# Mutating an antibody interface on a Streptomyces peptidase inhibitor

A phenylalanine on a β-strand is the most distinctive residue of this site, and all three heavy-chain binding loops of the starting antibody converge on its ring. The target is a peptidase inhibitor family I36 protein from an unclassified Streptomyces, possibly a single domain of it, and the binder is an antibody Fv. All structures here are computed, and each verdict rests on a prediction of the interface, with no affinity measured.

Target sequence: MPKHDPESCAIEHFCLYSRGQQEGARASYTKGTRDTALQNLPKGGWSAWNRTSEYWCLWTKPDYKGSKYRLNPGKKFDFEKIRSLLPSGDFRC

Starting design: VH: QVQLVESGGGVVQPGRSLRLSCAASGFTFSNTLIHWVRQAPGKGLEWVALISFNGGSKYYADSVKGRFTISRDNSKNTVYLQVNTLRAEDTALYYCARGPQDEYDISFTDIGYWGQGTLVTVSS VL: QSVLTQPPSVSAAPGQMVTISCSGSSSNIGLYGVSWYQHLPGTAPKLLIYDNKYRPSGIPDRFSGSKSGTSVTLGITGLQTGDEADYYCGTDDSDTDQNVFGGGTKLTVL

Folding the sequences together gives this model.
Amino acid sequence: MPKHDPESCAIEHFCLYSRGQQEGARASYTKGTRDTALQNLPKGGWSAWNRTSEYWCLWTKPDYKGSKYRLNPGKKFDFEKIRSLLPSGDFRC
Amino acid sequence: QVQLVESGGGVVQPGRSLRLSCAASGFTFSNTLIHWVRQAPGKGLEWVALISFNGGSKYYADSVKGRFTISRDNSKNTVYLQVNTLRAEDTALYYCARGPQDEYDISFTDIGYWGQGTLVTVSS
Amino acid sequence: QSVLTQPPSVSAAPGQMVTISCSGSSSNIGLYGVSWYQHLPGTAPKLLIYDNKYRPSGIPDRFSGSKSGTSVTLGITGLQTGDEADYYCGTDDSDTDQNVFGGGTKLTVL
Repeated sequence: MPKHDPESCAIEHFCLYSRGQQEGARASYTKGTRDTALQNLPKGGWSAWNRTSEYWCLWTKPDYKGSKYRLNPGKKFDFEKIRSLLPSGDFRC
Repeated sequence: QVQLVESGGGVVQPGRSLRLSCAASGFTFSNTLIHWVRQAPGKGLEWVALISFNGGSKYYADSVKGRFTISRDNSKNTVYLQVNTLRAEDTALYYCARGPQDEYDISFTDIGYWGQGTLVTVSS
Repeated sequence: QSVLTQPPSVSAAPGQMVTISCSGSSSNIGLYGVSWYQHLPGTAPKLLIYDNKYRPSGIPDRFSGSKSGTSVTLGITGLQTGDEADYYCGTDDSDTDQNVFGGGTKLTVL
């Protein structure tokens, strides 16, 4: 399986993956989601690549609930199941 | 009490290797980013590496890429830095540090609590 | 030379105030939150300010931070002799995908 392929996550998009290390099914966002199941990630996201210029807020439950994370512009990360997400700009989640 | 205690430093010849350890206590270790930061004698702070909560994401300074490996064992509350192919410029006090742990907030830039450091001297 | 530029030293008398600047670029300060660290001789570094302006618990409000464009400033009021230390700014850098520190500023309290 290709890893870290720039064409697999477009610039200025936030990509969320069904497995760790940016593997598995991919959902791509510019405005976020209340529920990753709507983008065919019913078990949530387990890794991400933030190819935007904004911080993004990530939550472990739908509707911006549960544990929360804030991921820096440009970064890849592995985390717990993510079920909702939004760009945060400069404010903290 | 939050504690981070580094160990494994020493005097070694160029080209040799060391394994630095950082033992953590007093907080939920498995929910924290861990950094290594070093300071060479008479110099400023230099960031070396970081590792994600489960070890799945790792970042390195260009000066150490390919030679240093960060890892962690959450069952032992310990993070490691394998330092290979040591050079004179790697001589430094090596700090282990964590991000702020008020929430599950990922911060690559906020290095909240630092250990006391372990000294690595690379000398022939 | 660090990609984050700080003055090498600053000084002021006890009770006065001082500011310490840290200048960077759109790939670092312009993109990421900035932290400030106090490094007292013989101790581990200590986080004073995170995400440009927030203080961790236990840091008195005489320490403050601000950002304007690609520069940040640490302000210290009511200077005490115990504030004599090295101060570093730190942030991420998208060009190198690394954390970076400024070169440090030595504060002398006269």

Numbering is sequential along each chain and follows no antibody scheme. Binder residues are marked heavy or light, and the rest belong to the target.

The phenylalanine is Phe77, surrounded by heavy Leu33, Ser52, Phe53, Ser57, Ile106 and Phe108. The light chain covers the loop at Asn72 and Pro73, and its aspartates form salt bridges with Arg70, Lys75 and Arg92. Each variant is made from, and compared with, the working design, meaning the best so far.

## Glycine in place of heavy Tyr59, tryptophan in place of heavy Tyr104

This variant ranks worse and is dropped. Heavy Tyr59 lies against Lys75 and hydrogen-bonds to the backbone of Lys76, and glycine keeps neither contact. The tryptophan leaves the tyrosine's partners, Ser67 and Tyr69, for Lys68, Arg70 and Cys93. Elsewhere, heavy Phe53 trades Tyr69 for Glu80, heavy Asp110 pairs with Arg70, and light Leu31 loses Ser53. Stripping heavy position 59 is a plausible cost, but either mutation could be responsible.

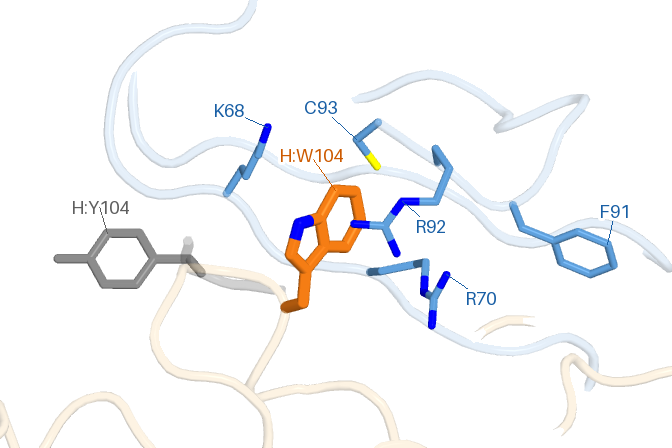
Tryptophan in place of heavy Tyr104 near Lys68, Arg70 and Cys93, with the old binder laid onto the new pose, the old side chain gray, the new one orange and target residues blue. Each close-up shows one of several predicted models, with close polar atoms joined by dashes; the text follows the consensus of the predictions, so the two can differ.

## Aspartate in place of light Tyr32

The mutation is predicted to be severely damaging. In CDR-L1, the tyrosine rests on Asn72 and Pro73 and hydrogen-bonds to the Pro73 backbone. With aspartate, the complex cannot be modelled with confidence. A short, charged side chain is probably a poor cover for a proline ring.

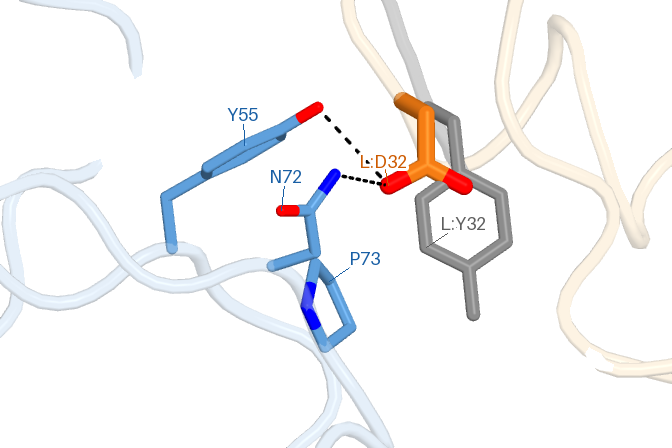
Aspartate in place of light Tyr32, shown with Tyr55, Asn72 and Pro73.

## Glutamine in place of heavy Phe108, isoleucine in place of light Leu31

Together these mutations rank far worse, and no reliable binding mode emerges. Heavy Phe108, in CDR-H3, spans Asn72, Lys75 and Phe77, while light Leu31 contacts Ser53 and Pro73. Exchanging an aromatic ring for a polar amide is the more drastic change and the likelier cause, although the pair does not separate them.

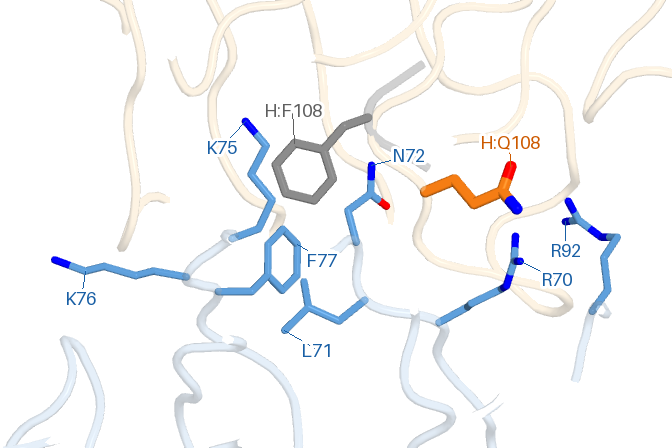
Glutamine in place of heavy Phe108, laid onto the earlier design's pose beside Asn72, Lys75 and Phe77.

## Methionine in place of heavy Ser52

This variant also ranks far worse. The small CDR-H2 serine sits directly against Phe77, and methionine leaves the antibody without a credible placement. The crowded space around the ring probably has no room for a long side chain here, even a hydrophobic one.

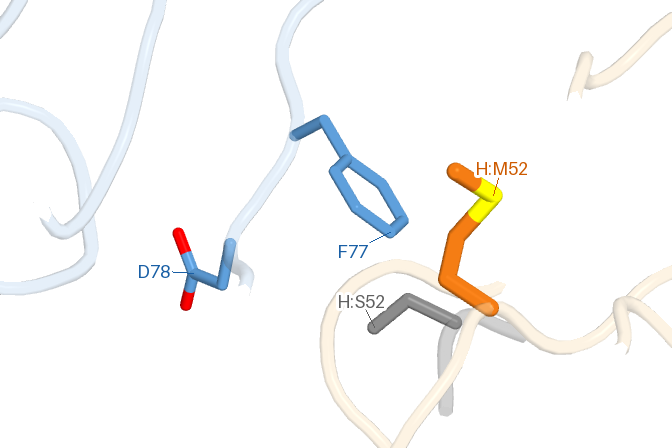
Methionine in place of heavy Ser52, shown with Phe77 and Asp78.

## Aspartate in place of heavy Tyr104

Aspartate here is predicted to be highly damaging. The tyrosine lies across Ser67 and Tyr69, and after the mutation the model no longer settles on a trustworthy complex. A carboxylate offers little surface for such packing, and it would also sit between acidic neighbours in CDR-H3, which may add to the cost.

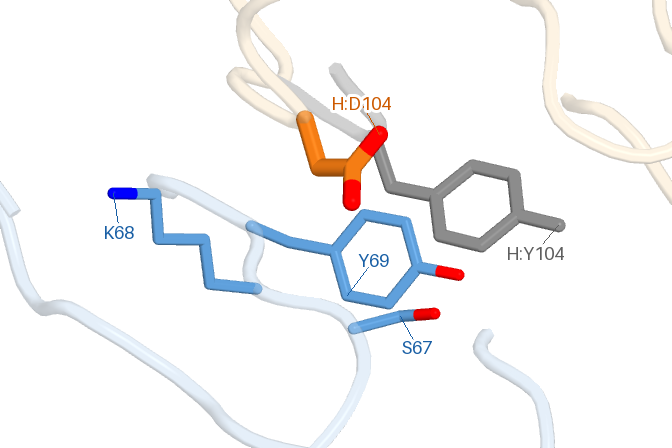
Aspartate in place of heavy Tyr104, shown with Ser67, Lys68 and Tyr69.

## Proline in place of heavy Phe53, valine in place of heavy Ile106

The pair is predicted to be tolerated, ranking about level with the working design, and is not carried forward. Both original residues contact Tyr69 and Phe77. Valine keeps both partners, whereas proline keeps only Phe77. The Tyr69 contact from heavy position 53 seems dispensable, unless one mutation offsets the other.

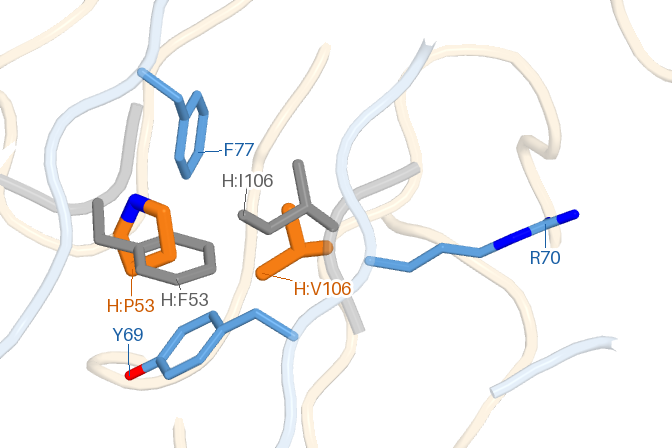
Proline in place of heavy Phe53 and valine in place of heavy Ile106, shown with Tyr69, Arg70 and Phe77.

## Valine in place of both heavy Leu33 and heavy Ile106

This variant ranks better and becomes the working design. Heavy Val33, in CDR-H1, still meets Phe77, and heavy Val106 still meets Tyr69 and Phe77. Heavy Asp110 gains a salt bridge with Arg70. Slightly smaller hydrophobic side chains may let the loops settle more comfortably around the ring, but neither valine can be credited alone.

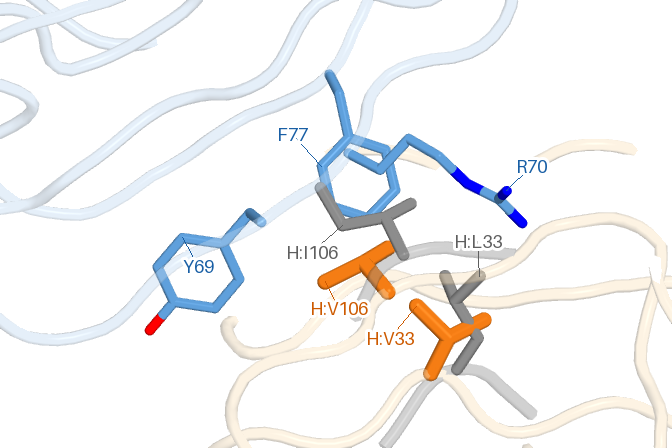
Valine in place of heavy Leu33 and heavy Ile106, shown with Tyr69, Arg70 and Phe77.

## Asparagine in place of heavy Val33

The mutation is predicted to be damaging. Asparagine still contacts Phe77, and heavy Val106 gains Phe79, but heavy Ser57 loses a hydrogen bond to the Asp78 side chain. A polar amide may be a less comfortable neighbour for the ring than valine, though the cost could also lie in these nearby shifts.

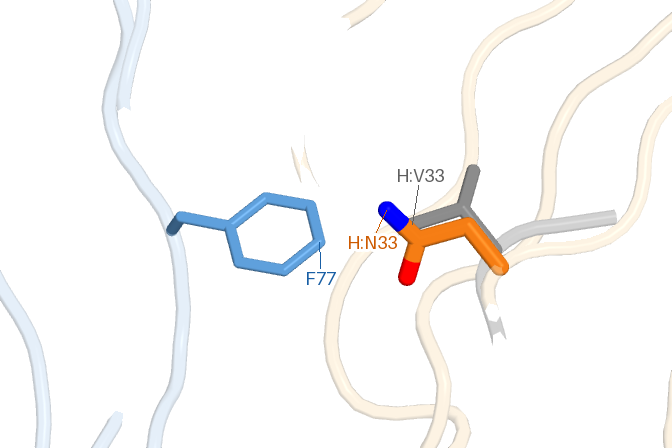
Asparagine in place of heavy Val33, shown with Phe77.

## Glycine in place of heavy Phe108

Glycine ranks far worse. In the working design, the phenylalanine touches Leu71, Asn72, Lys75 and Phe77, and without it no dependable complex is predicted. This single mutation shows that the position matters in its own right, probably because the ring fills the space between the target's loop and strand. Glycine may also loosen CDR-H3.

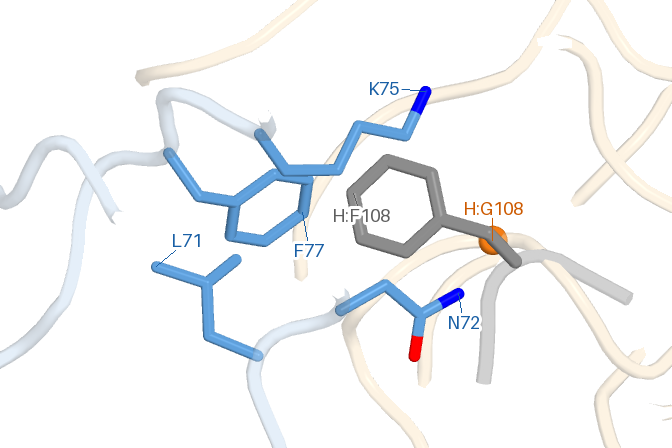
Glycine in place of heavy Phe108, shown with Leu71, Asn72, Lys75 and Phe77.

## Threonine in place of heavy Ser57

Threonine is predicted to be advantageous and joins the working design. Like serine, it contacts Phe77 and hydrogen-bonds to the Asp78 backbone. The bond to the Asp78 side chain is absent from this model, as is the salt bridge from heavy Asp110 to Arg70. The contacts therefore do not explain the gain, although the added methyl group may fit more snugly against the ring.

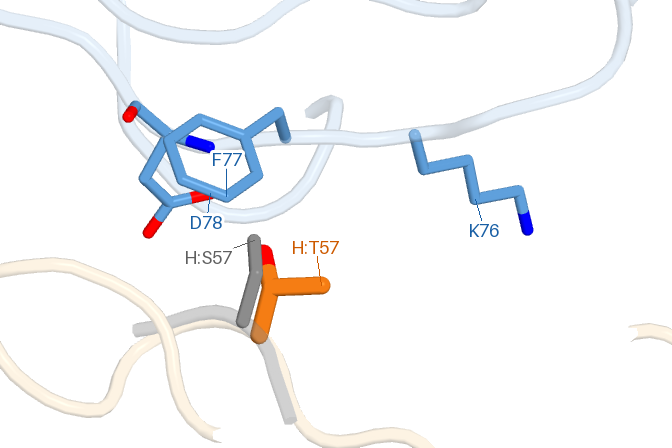
Threonine in place of heavy Ser57, shown with Lys76, Phe77 and Asp78.

## Valine in place of light Gly33

The variant ranks better, and the valine is kept. Glycine offers only a backbone hydrogen bond to Tyr55. Valine retains it and adds side-chain contact with Tyr55 and Phe91, apparently filling vacant space beside these aromatic residues. Heavy Phe108 regains Leu71, and Arg70 exchanges its contacts with heavy Asp105 and the heavy Val106 backbone for a salt bridge with heavy Asp110.

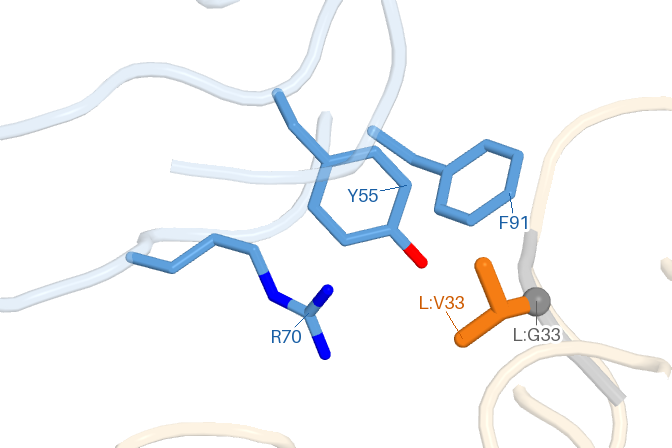
Valine in place of light Gly33, shown with Tyr55, Arg70 and Phe91.

## Serine in place of light Asp51

Serine ranks worse than the working design. The CDR-L2 aspartate forms salt bridges with Arg70 and Arg92 and lies against Phe91, whereas serine manages only a hydrogen bond to Arg70. A neutral hydroxyl seems an inadequate substitute for a negative charge between these arginines.

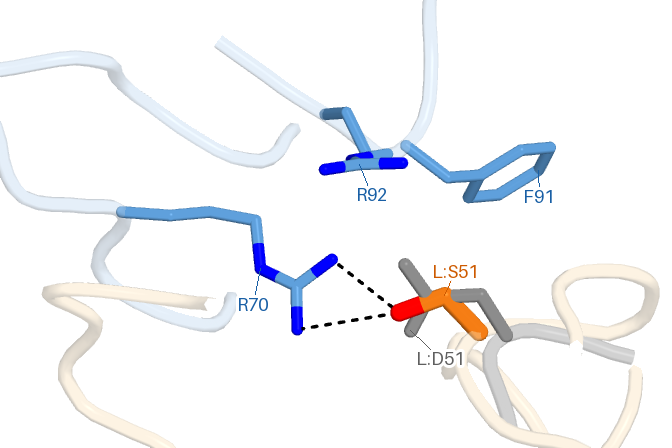
Serine in place of light Asp51, shown with Arg70, Phe91 and Arg92.

## Asparagine in place of heavy Val33, glutamine in place of light Tyr32

This combination is predicted to be damaging. The asparagine only grazes Phe77. Glutamine keeps the hydrogen bond to the Pro73 backbone and adds bonds to Tyr55 and Asn72, but gives up the tyrosine's packing on Asn72 and Pro73. Heavy Phe108 also loses Asn72, and heavy Thr57 loses a bond to the Asp78 side chain that the working design has recovered. Since the asparagine ranks worse alone, glutamine's share is uncertain.

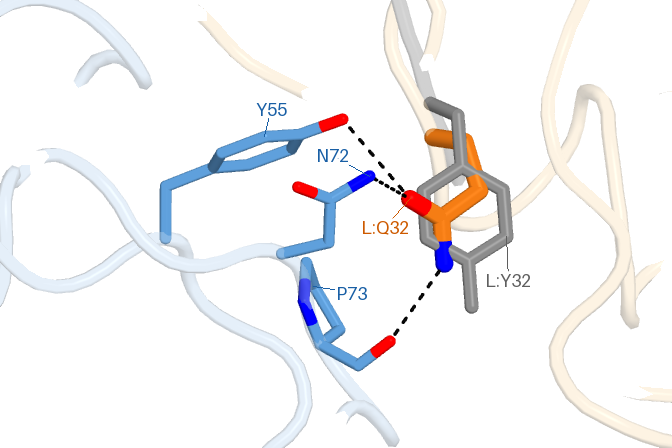
Glutamine in place of light Tyr32, shown with Tyr55, Asn72 and Pro73.

## Asparagine in place of heavy Val33, leucine in place of heavy Ile111

The ranking is essentially unchanged, and the working design stands. Asparagine contacts Phe77, while neither residue at heavy position 111 steadily touches the target. Heavy Phe53 moves from Tyr69 and Phe77 to Asp78 and Phe79, heavy Asn54 hydrogen-bonds to Asp78, and heavy Phe108 loses Leu71. The cost of the asparagine thus appears to depend on context, and the contacts do not establish why it vanishes here.

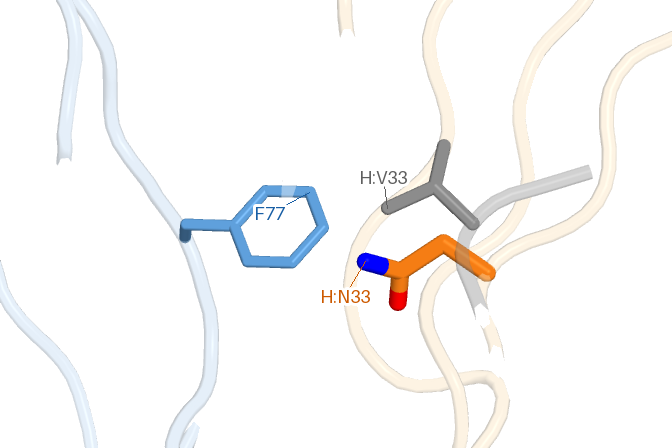
Asparagine in place of heavy Val33, shown with Phe77.

## Leucine in place of heavy Ser107, threonine in place of light Leu31

These mutations are predicted to be tolerated, with no advantage, and are not adopted. The serine only brushes Arg70, whereas leucine reaches Phe77. Threonine keeps Pro73 but loses Ser53. Heavy Val106 also loses Tyr69, and heavy Phe108 loses Leu71, so gains and losses may cancel.

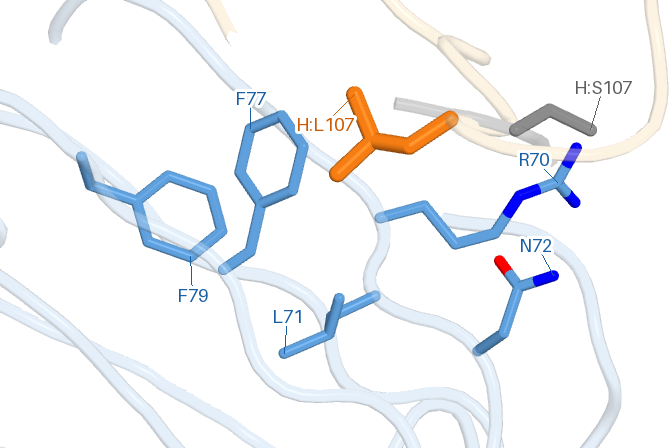
Leucine in place of heavy Ser107, shown with Arg70, Phe77 and Phe79.

## Proline in place of heavy Phe53, glutamine in place of light Tyr32

The variant ranks worse. Proline again keeps Phe77 and loses Tyr69, and glutamine again hydrogen-bonds to Tyr55, Asn72 and the Pro73 backbone without the tyrosine's packing. Heavy Phe108 loses Leu71, and light Asp92 loses a hydrogen bond to Asn72. Because the proline is tolerated in an earlier pairing, suspicion falls on glutamine, though it is never tested alone.

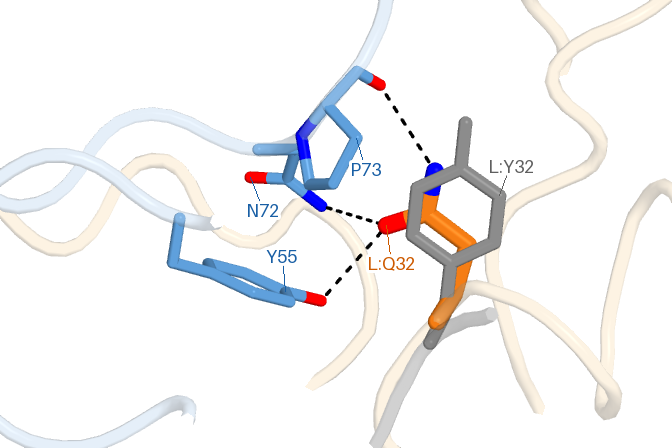
Glutamine in place of light Tyr32, shown with Tyr55, Asn72 and Pro73.

## Valine in place of light Asp51

Valine is predicted to be damaging. The salt bridges to Arg70 and Arg92 disappear, leaving only marginal contact with Arg70 and Phe91. With a polar and a nonpolar replacement both ranking worse, the charge is probably what this position supplies.

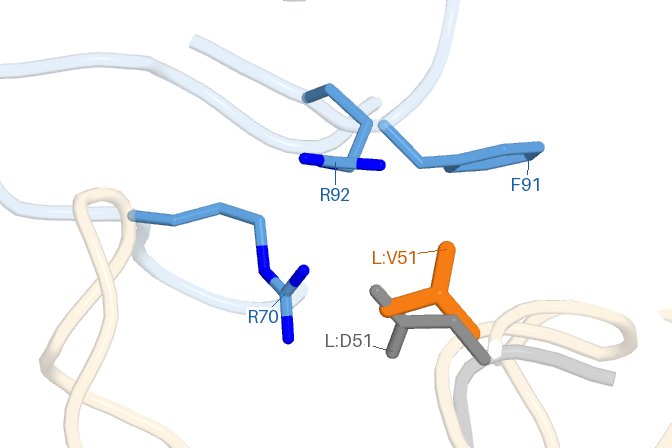
Valine in place of light Asp51, shown with Arg70, Phe91 and Arg92.

## The resulting design

The best design carries valine in place of heavy Leu33, heavy Ile106 and light Gly33, and threonine in place of heavy Ser57. It ranks far better than the start, and its interface is predicted with confidence.

Final design: VH: QVQLVESGGGVVQPGRSLRLSCAASGFTFSNTVIHWVRQAPGKGLEWVALISFNGGTKYYADSVKGRFTISRDNSKNTVYLQVNTLRAEDTALYYCARGPQDEYDVSFTDIGYWGQGTLVTVSS VL: QSVLTQPPSVSAAPGQMVTISCSGSSSNIGLYVVSWYQHLPGTAPKLLIYDNKYRPSGIPDRFSGSKSGTSVTLGITGLQTGDEADYYCGTDDSDTDQNVFGGGTKLTVL

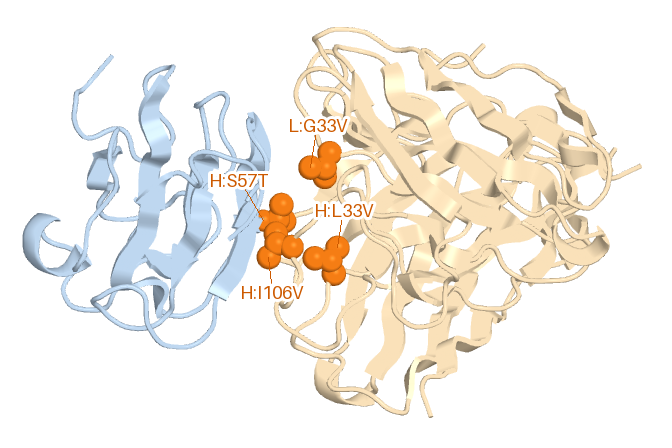
The whole final complex, with the target pale blue, the binder pale orange and side chains that differ from the start as orange spheres.

## What the predictions favor at this site

Around Phe77, the predictions favor compact side chains: valine at heavy positions 33 and 106, serine at heavy 52 and threonine at heavy 57. They also favor aromatic rings at heavy 108, between Leu71, Asn72, Lys75 and Phe77, at light 32 over Pro73, and at heavy 104 beside Ser67. Heavy Tyr59 appears worth keeping, though its evidence comes from a paired mutation.

Toward Tyr55 and Phe91, a small hydrophobic side chain at light 33 is preferred to glycine. Arg70 and Arg92 call for a negative charge at light 51. Light Asp92 and Asp97 pair with Lys75, and heavy Asp110 with Arg70, but these remain untested.

The changes to avoid are methionine at heavy 52, loss of the ring at heavy 108, aspartate at heavy 104 or light 32, and a neutral residue at light 51. Polar amides at heavy 33 and light 32 bring no predicted benefit, even when they add hydrogen bonds.